# Nanobody design against a (2Fe-2S) ferredoxin domain-containing protein

The site on this target, a (2Fe-2S) ferredoxin domain-containing protein from Nitrobacteraceae, poses a problem of mixed chemistry. One loop runs from hydrophobic residues straight into a lysine and an arginine, while a neighbouring stretch is acidic. A binder here faces nonpolar surface and both signs of charge at close quarters.

The target sequence is: MPAPHPPRADRPYMTIMPPQSSPTIARPKRPPPVLICGKCLSRIDDGKKLKQALKAELKQRAVADGGKRAKLVTTGCLGICPKRAVVTASAATLGRGEYVLMEDRKDVADAMAALMPEEEA

The starting nanobody is: QVQLVQSGGGLVQAGGSLRLSCAASVRDYIILIMGWYRQAPGKQRELVADITRKGRTRYADSGKGRFTISRDNAKNTVYLQMNRLKPEDTAVYYCHAEVYGDEVEDAWGQGTQVTVSS

A model of the two together, with the target as the first chain:
Amino acid sequence: MPAPHPPRADRPYMTIMPPQSSPTIARPKRPPPVLICGKCLSRIDDGKKLKQALKAELKQRAVADGGKRAKLVTTGCLGICPKRAVVTASAATLGRGEYVLMEDRKDVADAMAALMPEEEA
Amino acid sequence: QVQLVQSGGGLVQAGGSLRLSCAASVRDYIILIMGWYRQAPGKQRELVADITRKGRTRYADSGKGRFTISRDNAKNTVYLQMNRLKPEDTAVYYCHAEVYGDEVEDAWGQGTQVTVSS
């Protein structure tokens, strides 16, 4: 840590001591989690099958990439609350301000393309 | 605002057919569900059929096998084909849409009378 001395105009970052601590940051090797609304799941038929299908796709992606599986994290309301669809999100979709809605397990393959897009070349 | 404009309906003899249409006038909304409810005098409004954005349908038992719902997403229009109509189908039919703009909202059409004479 640099010494806490008054800044001088001609020395970058030596002029004012930054805070002695910054937040502790972890950088896991595991991909960011995929979020799924629990309330949405409870409102649709076969919500368990949809969740299982999404978990299976996340596992398959990890196998294909040779890496760790993204966790599927069940959340409370994500603020959309459709009656016959399940709201999901990922780092990629949230970075775009987007949410993916799935009506049943048949939508999981298309949803995965948006939730965890393939790495670009 | 979402506006639902219904057409079709009227008087028909038992055994006949009618086709109801409902067009949604929307801008900057996603239409998640479109469908039809009906209300006979002295009864509560009840679901007849609905169809999701992906085309998945649901039918009430009272019209199952006789009614067909379909949806044209490009025209934001839902259709209800009602065949082999019975006097018991007499009611005011209301178009319904579940839409998303900033939040999920319900929109309703003005209602159309369907009367099935014996």

Every structure and outcome below is computed, and none has been measured. Residues are numbered sequentially along each chain rather than by an antibody scheme. Each design is made from the current lead and compared with it, beginning with the starting nanobody.

1. The substitution p.Leu32Phe enlarges a CDR1 leucine that grazes target Pro82 and Leu101. Predicted binding is much weaker. The nanobody can no longer be placed reliably on the target, perhaps because a rigid ring needs more room than this spot offers.

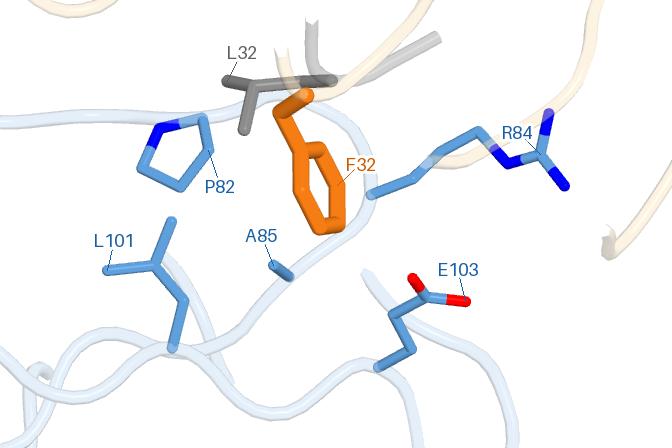
The p.Leu32Phe site, with the old side chain gray, the new one orange, and target residues including Pro82 and Leu101 blue. Throughout, dashed lines are the polar contacts of just the one model drawn; the description keeps to bonds found in a majority of the models.

2. The design p.Lys54Asn + p.Tyr100Ile + p.Glu103Gly + p.Val104Leu alters CDR2 and CDR3. Binder Lys54 lies against target Glu103 with a backbone hydrogen bond, Tyr100 and Val104 rest on target Ile80, and the binder's own Glu103 has no lasting contact. Predicted binding is improved, and this becomes the current lead. Asn54 keeps the lysine's contacts and adds a hydrogen bond to target Asp107, while Ile100 makes only glancing contact and Gly103 stays free. Leu104 sits on target Cys81 and Pro82, and binder Leu32 settles against Pro82 and Leu101. Better nonpolar packing may outweigh binder Arg56's lost salt bridges to target Glu103 and Asp107, though no single substitution can take the credit.

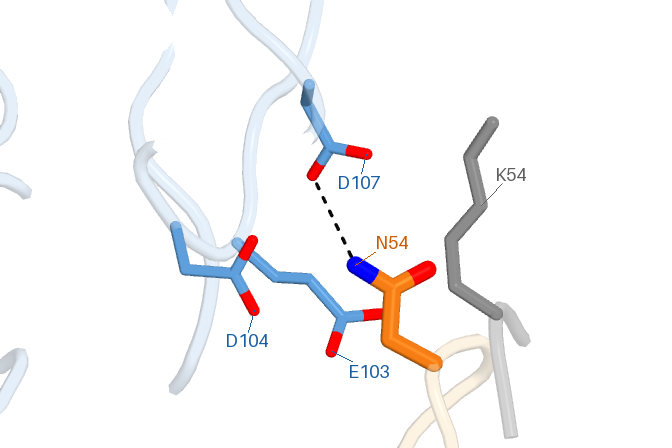
The p.Lys54Asn site with target Glu103, Asp104 and Asp107.

3. Next comes p.Thr52Ser + p.Asn54Phe + p.Arg56Asn + p.Ile100Phe. In CDR2, Thr52 touches target Arg84 and hydrogen-bonds to Glu103, Asn54 bonds to target Glu103 and Asp107, and Arg56 pairs with target Asp46 and Asp104. Binder Ile100 skims target Ile80 and Leu101. The design scores below the current lead. Phe54 spreads over target Leu101, Met102, Glu103 and Asp107, and Phe100 reaches Ile80, but Asn56 offers hydrogen bonds in place of salt bridges. Binder Leu32 and Glu98 also leave target Pro82, and binder Arg53 loses its backbone bond to Glu103, so the new packing probably fails to repay the losses.

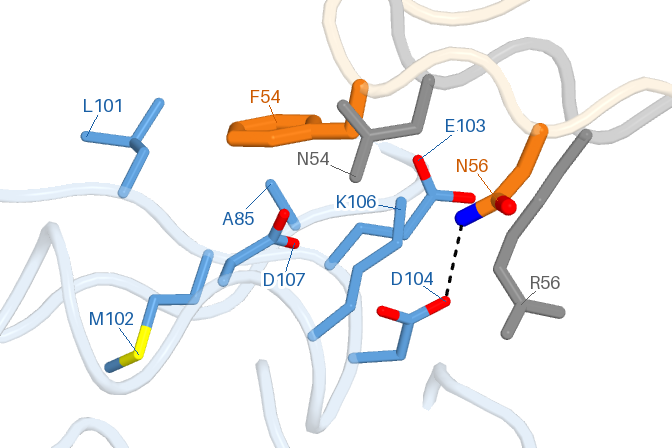
The p.Asn54Phe + p.Arg56Asn sites among target residues including Leu101, Glu103, Asp104 and Asp107.

4. With p.Asn54Lys + p.Arg56Asn, the binder replaces the asparagine bonded to target Asp107 and the arginine paired with target Asp46 and Asp104. Predicted binding is essentially unchanged, and the current lead stays. Lys54 forms a salt bridge with Asp107 and Asn56 hydrogen-bonds to target Glu103, although binder Arg53 loses its backbone bond. The new charge pairing plausibly offsets what is given up.

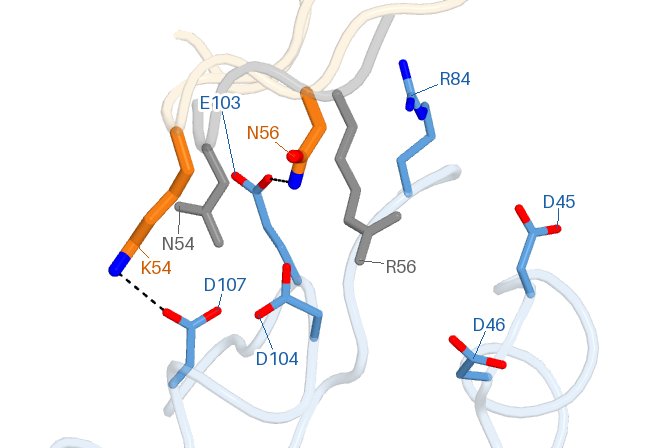
The p.Asn54Lys + p.Arg56Asn sites with target residues including Asp46, Glu103, Asp104 and Asp107.

5. The combination p.Thr52Ser + p.Asn54Leu + p.Ile100Phe + p.Leu104Ile changes CDR2 residues that hold target Glu103 and CDR3 residues beside target Ile80, Cys81 and Pro82. It is predicted to impair binding severely. Ser52 retains a hydrogen bond but not the threonine's packing, and Leu54 touches Glu103 without hydrogen bonding. Phe100 and Ile104 find Ile80 and Pro82 respectively, yet binder Leu32, Arg53 and Glu98 lose the same contacts as in design 3. A looser hold on the acidic stretch may contribute, but the effects cannot be separated.

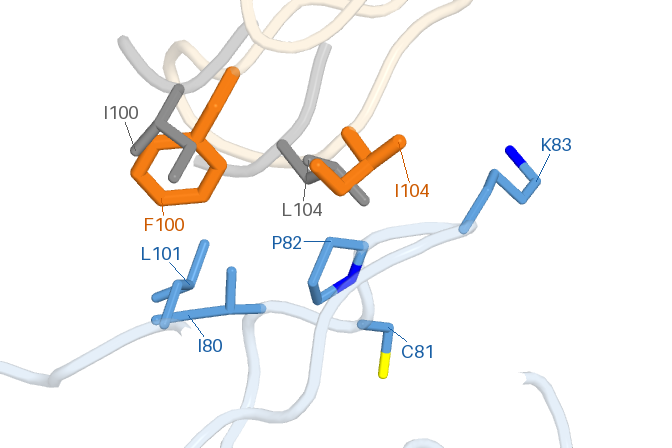
The p.Ile100Phe + p.Leu104Ile sites with target Ile80 through Lys83 and Leu101.

6. The substitution p.Arg53Asp reverses the charge of a CDR2 residue that makes a backbone hydrogen bond with target Glu103. Predicted binding is greatly reduced. Asp53 hardly reaches the glutamate, even though binder Arg56 gains a salt bridge to it. A likely explanation is repulsion between the new carboxylate and this acidic part of the target.

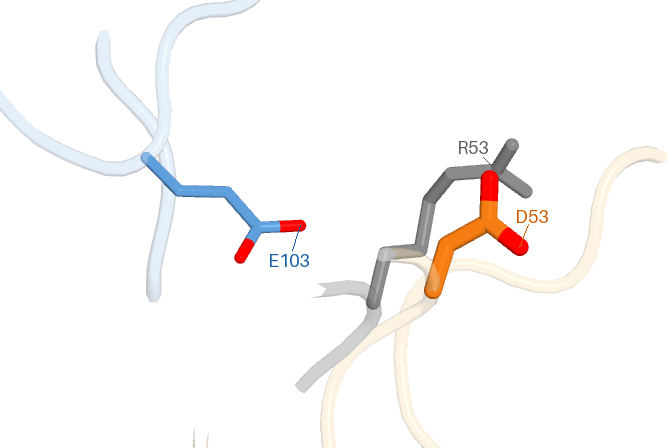
The p.Arg53Asp site beside target Glu103.

7. In p.Asp50Ser + p.Arg53Thr + p.Arg56Met + p.Glu98Ser, charged side chains become neutral. Binder Asp50 pairs with target Arg84, the arginines engage the target's acidic residues, and binder Glu98 rests on target Pro82 while hydrogen-bonding to the Lys83 backbone. The result scores far below the current lead. No dependable bound arrangement emerges, which suggests that these polar contacts collectively help to orient the nanobody.

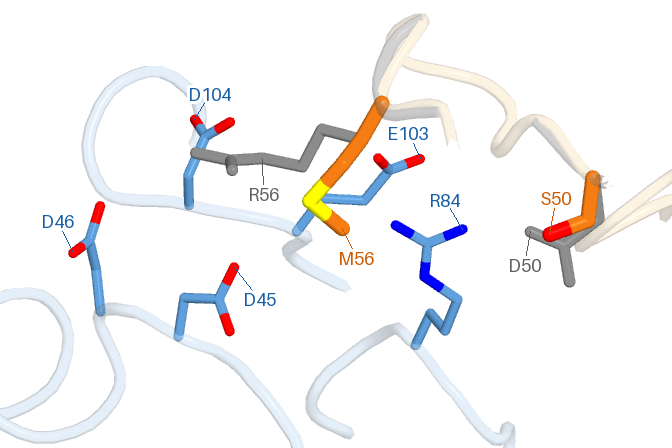
The p.Asp50Ser + p.Arg56Met sites, overlaid on the earlier design's pose, with target residues including Asp46, Arg84 and Asp104.

8. On its own, p.Glu98Phe puts an aromatic ring in place of the CDR3 glutamate that contacts target Pro82 and the Lys83 backbone. This is predicted to destabilize the complex greatly. The binding geometry becomes uncertain, possibly because phenylalanine can neither accept that hydrogen bond nor complement the loop's positive charge.

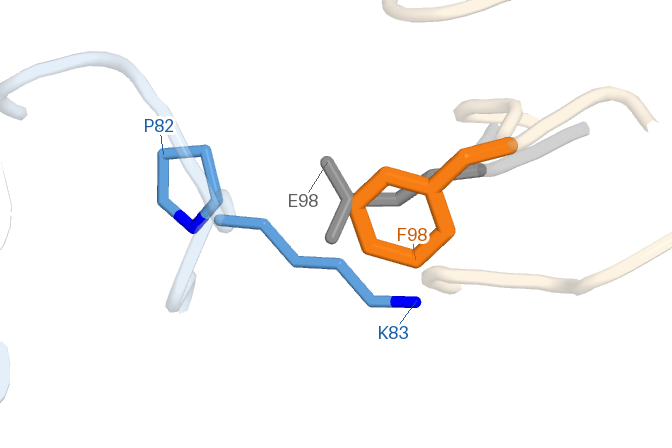
The p.Glu98Phe site with target Pro82 and Lys83.

9. The pair p.Thr52Gly + p.Arg58Met removes the CDR2 threonine side chain between target Arg84 and Glu103, and replaces a binder arginine lying near the similarly charged Arg84. Predicted binding is far weaker. Met58 does lie against Arg84, but Gly52 scarcely meets Glu103, and binder Leu104 slips off target Pro82. Losing the threonine's packing and hydrogen bond seems the likelier cause, although neither substitution is tested alone.

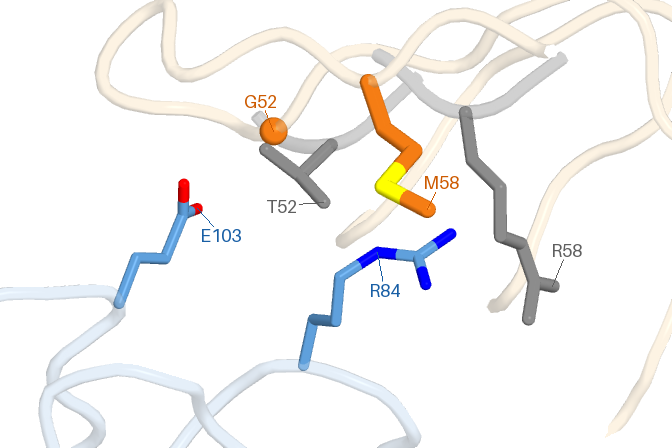
The p.Thr52Gly + p.Arg58Met sites with target Arg84 and Glu103.

10. The substitution p.Asp50Phe replaces the CDR2 aspartate that forms a salt bridge with target Arg84. Predicted binding is sharply reduced. With no trustworthy complex to inspect, the lost charge pair and the added bulk both remain plausible causes.

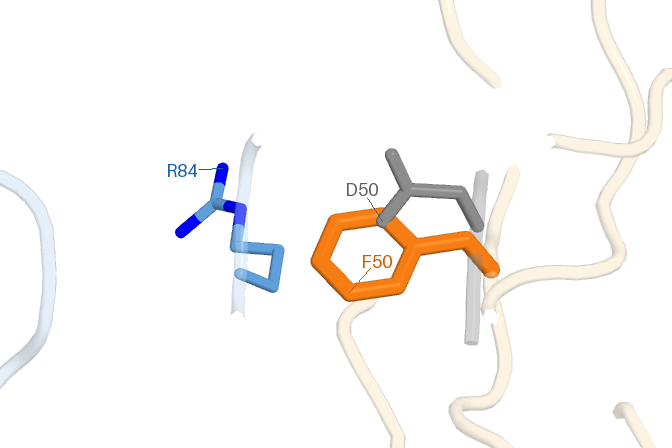
The p.Asp50Phe site beside target Arg84.

11. With p.Glu98Leu, an aliphatic side chain takes the glutamate's place by target Pro82 and the Lys83 backbone. The design scores far below the current lead, and its position on the target is unresolved. Since leucine and phenylalanine fare alike, the missing carboxylate is a better explanation than aromatic bulk.

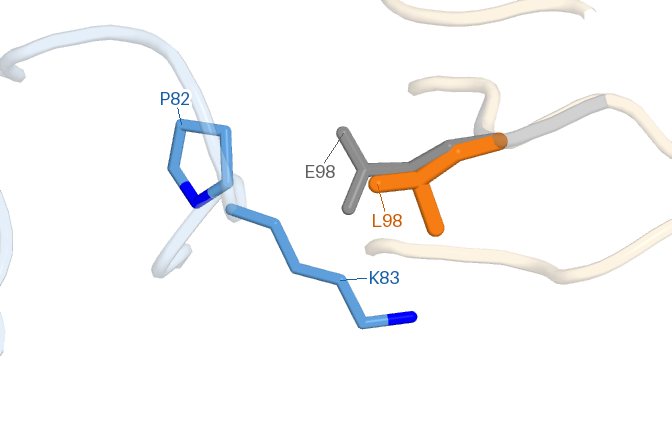
The p.Glu98Leu site, overlaid on the earlier design's pose, with target Pro82 and Lys83.

12. In CDR1, p.Ile33Leu moves the branch point of a side chain that leans on target Arg84. Predicted binding is stronger, making this the current lead. Leu33 contacts target Lys83 as well as Arg84, and binder Glu98 gains packing against Lys83. Branching farther from the backbone probably fits the hydrocarbon portions of these basic residues better.

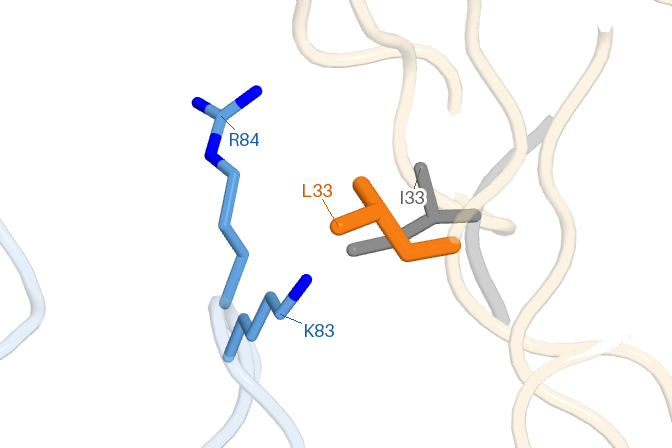
The p.Ile33Leu site with target Lys83 and Arg84.

13. The design p.Leu32Ile + p.Leu33Val changes adjacent CDR1 leucines, the first on target Pro82 and Leu101, the second on target Lys83 and Arg84. It is predicted to impair binding greatly. Ile32 keeps only Pro82, Val33 keeps only Arg84, and binder Arg56 loses a backbone hydrogen bond with Arg84. These beta-branched residues appear to lack leucine's reach here.

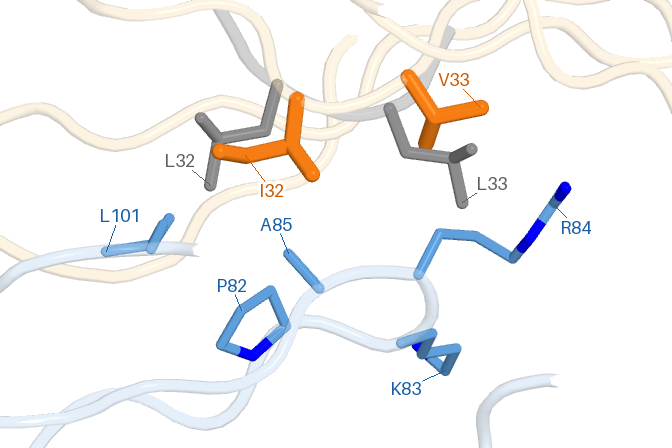
The p.Leu32Ile + p.Leu33Val sites with target residues including Pro82, Lys83, Arg84 and Leu101.

14. The set p.Leu32Ile + p.Asp50Lys + p.Thr57Ser + p.Arg58Ser alters the leucine on target Pro82 and Leu101, along with the CDR2 residues around target Arg84. Asp50 pairs with that arginine, Thr57 brushes it, and Arg58 lies against it despite their like charges. Predicted binding is much weaker, with no credible placement of the nanobody. Lys50 would set a positive charge against Arg84, a reasonable suspect, though the other substitutions may contribute.

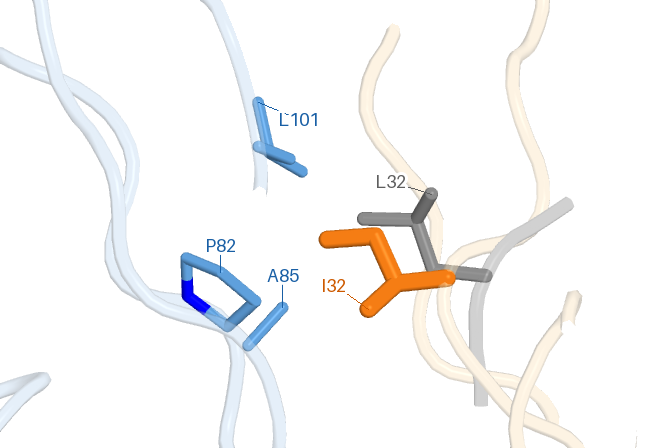
The p.Leu32Ile site, overlaid on the earlier design's pose, with target Pro82, Ala85 and Leu101.

15. In p.Ile30Leu + p.Arg58Phe, the CDR1 isoleucine has no persistent target contact, while the arginine is the one against target Arg84. The pair is predicted to stabilize the complex and is carried forward as the current lead. Phe58 lies on Arg84, and binder Asp50 now packs against Arg84 and gains a salt bridge to target Lys83. Binder Arg56 gives up its backbone bond with Arg84, and Glu98 its packing on Lys83. Leu30 stays off the target, so relief of repulsion at position 58, perhaps with a cation–π interaction, is the likelier explanation, though no design isolates it.

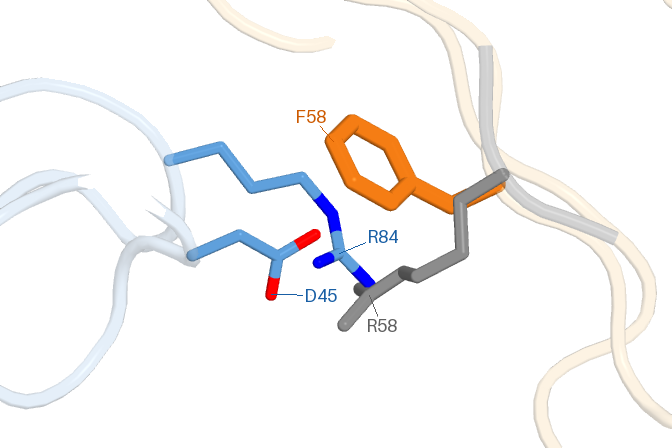
The p.Arg58Phe site with target Asp45 and Arg84.

16. The substitution p.Leu104Val restores the starting residue at a CDR3 position that now touches target Ile80 and Pro82. Predicted binding is reduced. Val104 still meets both, but binder Ile100 loses its packing on Ile80. The longer leucine may support this small hydrophobic cluster as a whole.

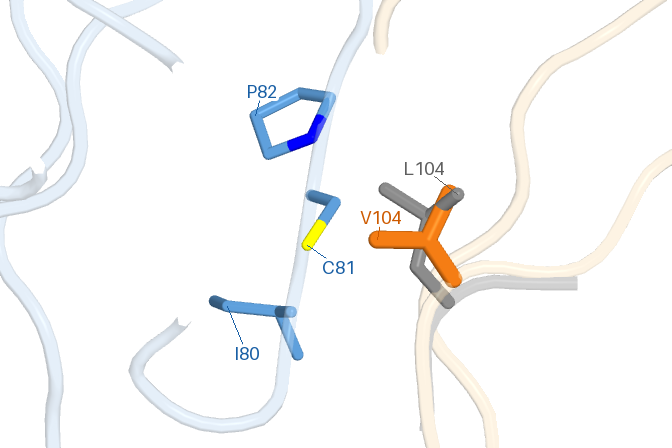
The p.Leu104Val site with target Ile80, Cys81 and Pro82.

The best overall is design 15, which carries p.Ile30Leu + p.Ile33Leu + p.Lys54Asn + p.Arg58Phe + p.Tyr100Ile + p.Glu103Gly + p.Val104Leu. Its predicted binding is far stronger than that of the starting nanobody, and its interface is modelled with confidence.

Its sequence is: QVQLVQSGGGLVQAGGSLRLSCAASVRDYLILLMGWYRQAPGKQRELVADITRNGRTFYADSGKGRFTISRDNAKNTVYLQMNRLKPEDTAVYYCHAEVIGDGLEDAWGQGTQVTVSS

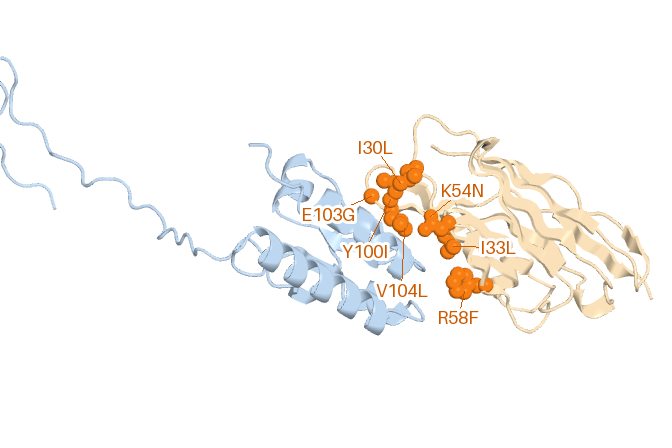
The whole final complex, with the target pale blue, the binder pale orange, and side chains that differ from the start as orange spheres.

Around target Lys83 and Arg84, the predictions favor carboxylates accompanied by nonpolar packing. Binder Asp50 pairs with both basic side chains, Glu98 hydrogen-bonds to the Lys83 backbone, and Leu33 and Phe58 lie against the loop. For the hydrophobic surface of target Ile80, Pro82 and Leu101, they favor leucine at binder positions 32 and 104, with Ile100 alongside.

Against target Glu103, Asp104 and Asp107, the predictions favor polar and basic CDR2 residues: Thr52, Arg53, Asn54 and Arg56, although Lys54 together with Asn56 does about as well. They argue against hydrophobic replacements at binder positions 50 and 98, an acid at 53, phenylalanine at 32 and valine at 104. On the less direct evidence of combined substitutions, they also argue against trimming Thr52 or putting beta-branched side chains at both 32 and 33.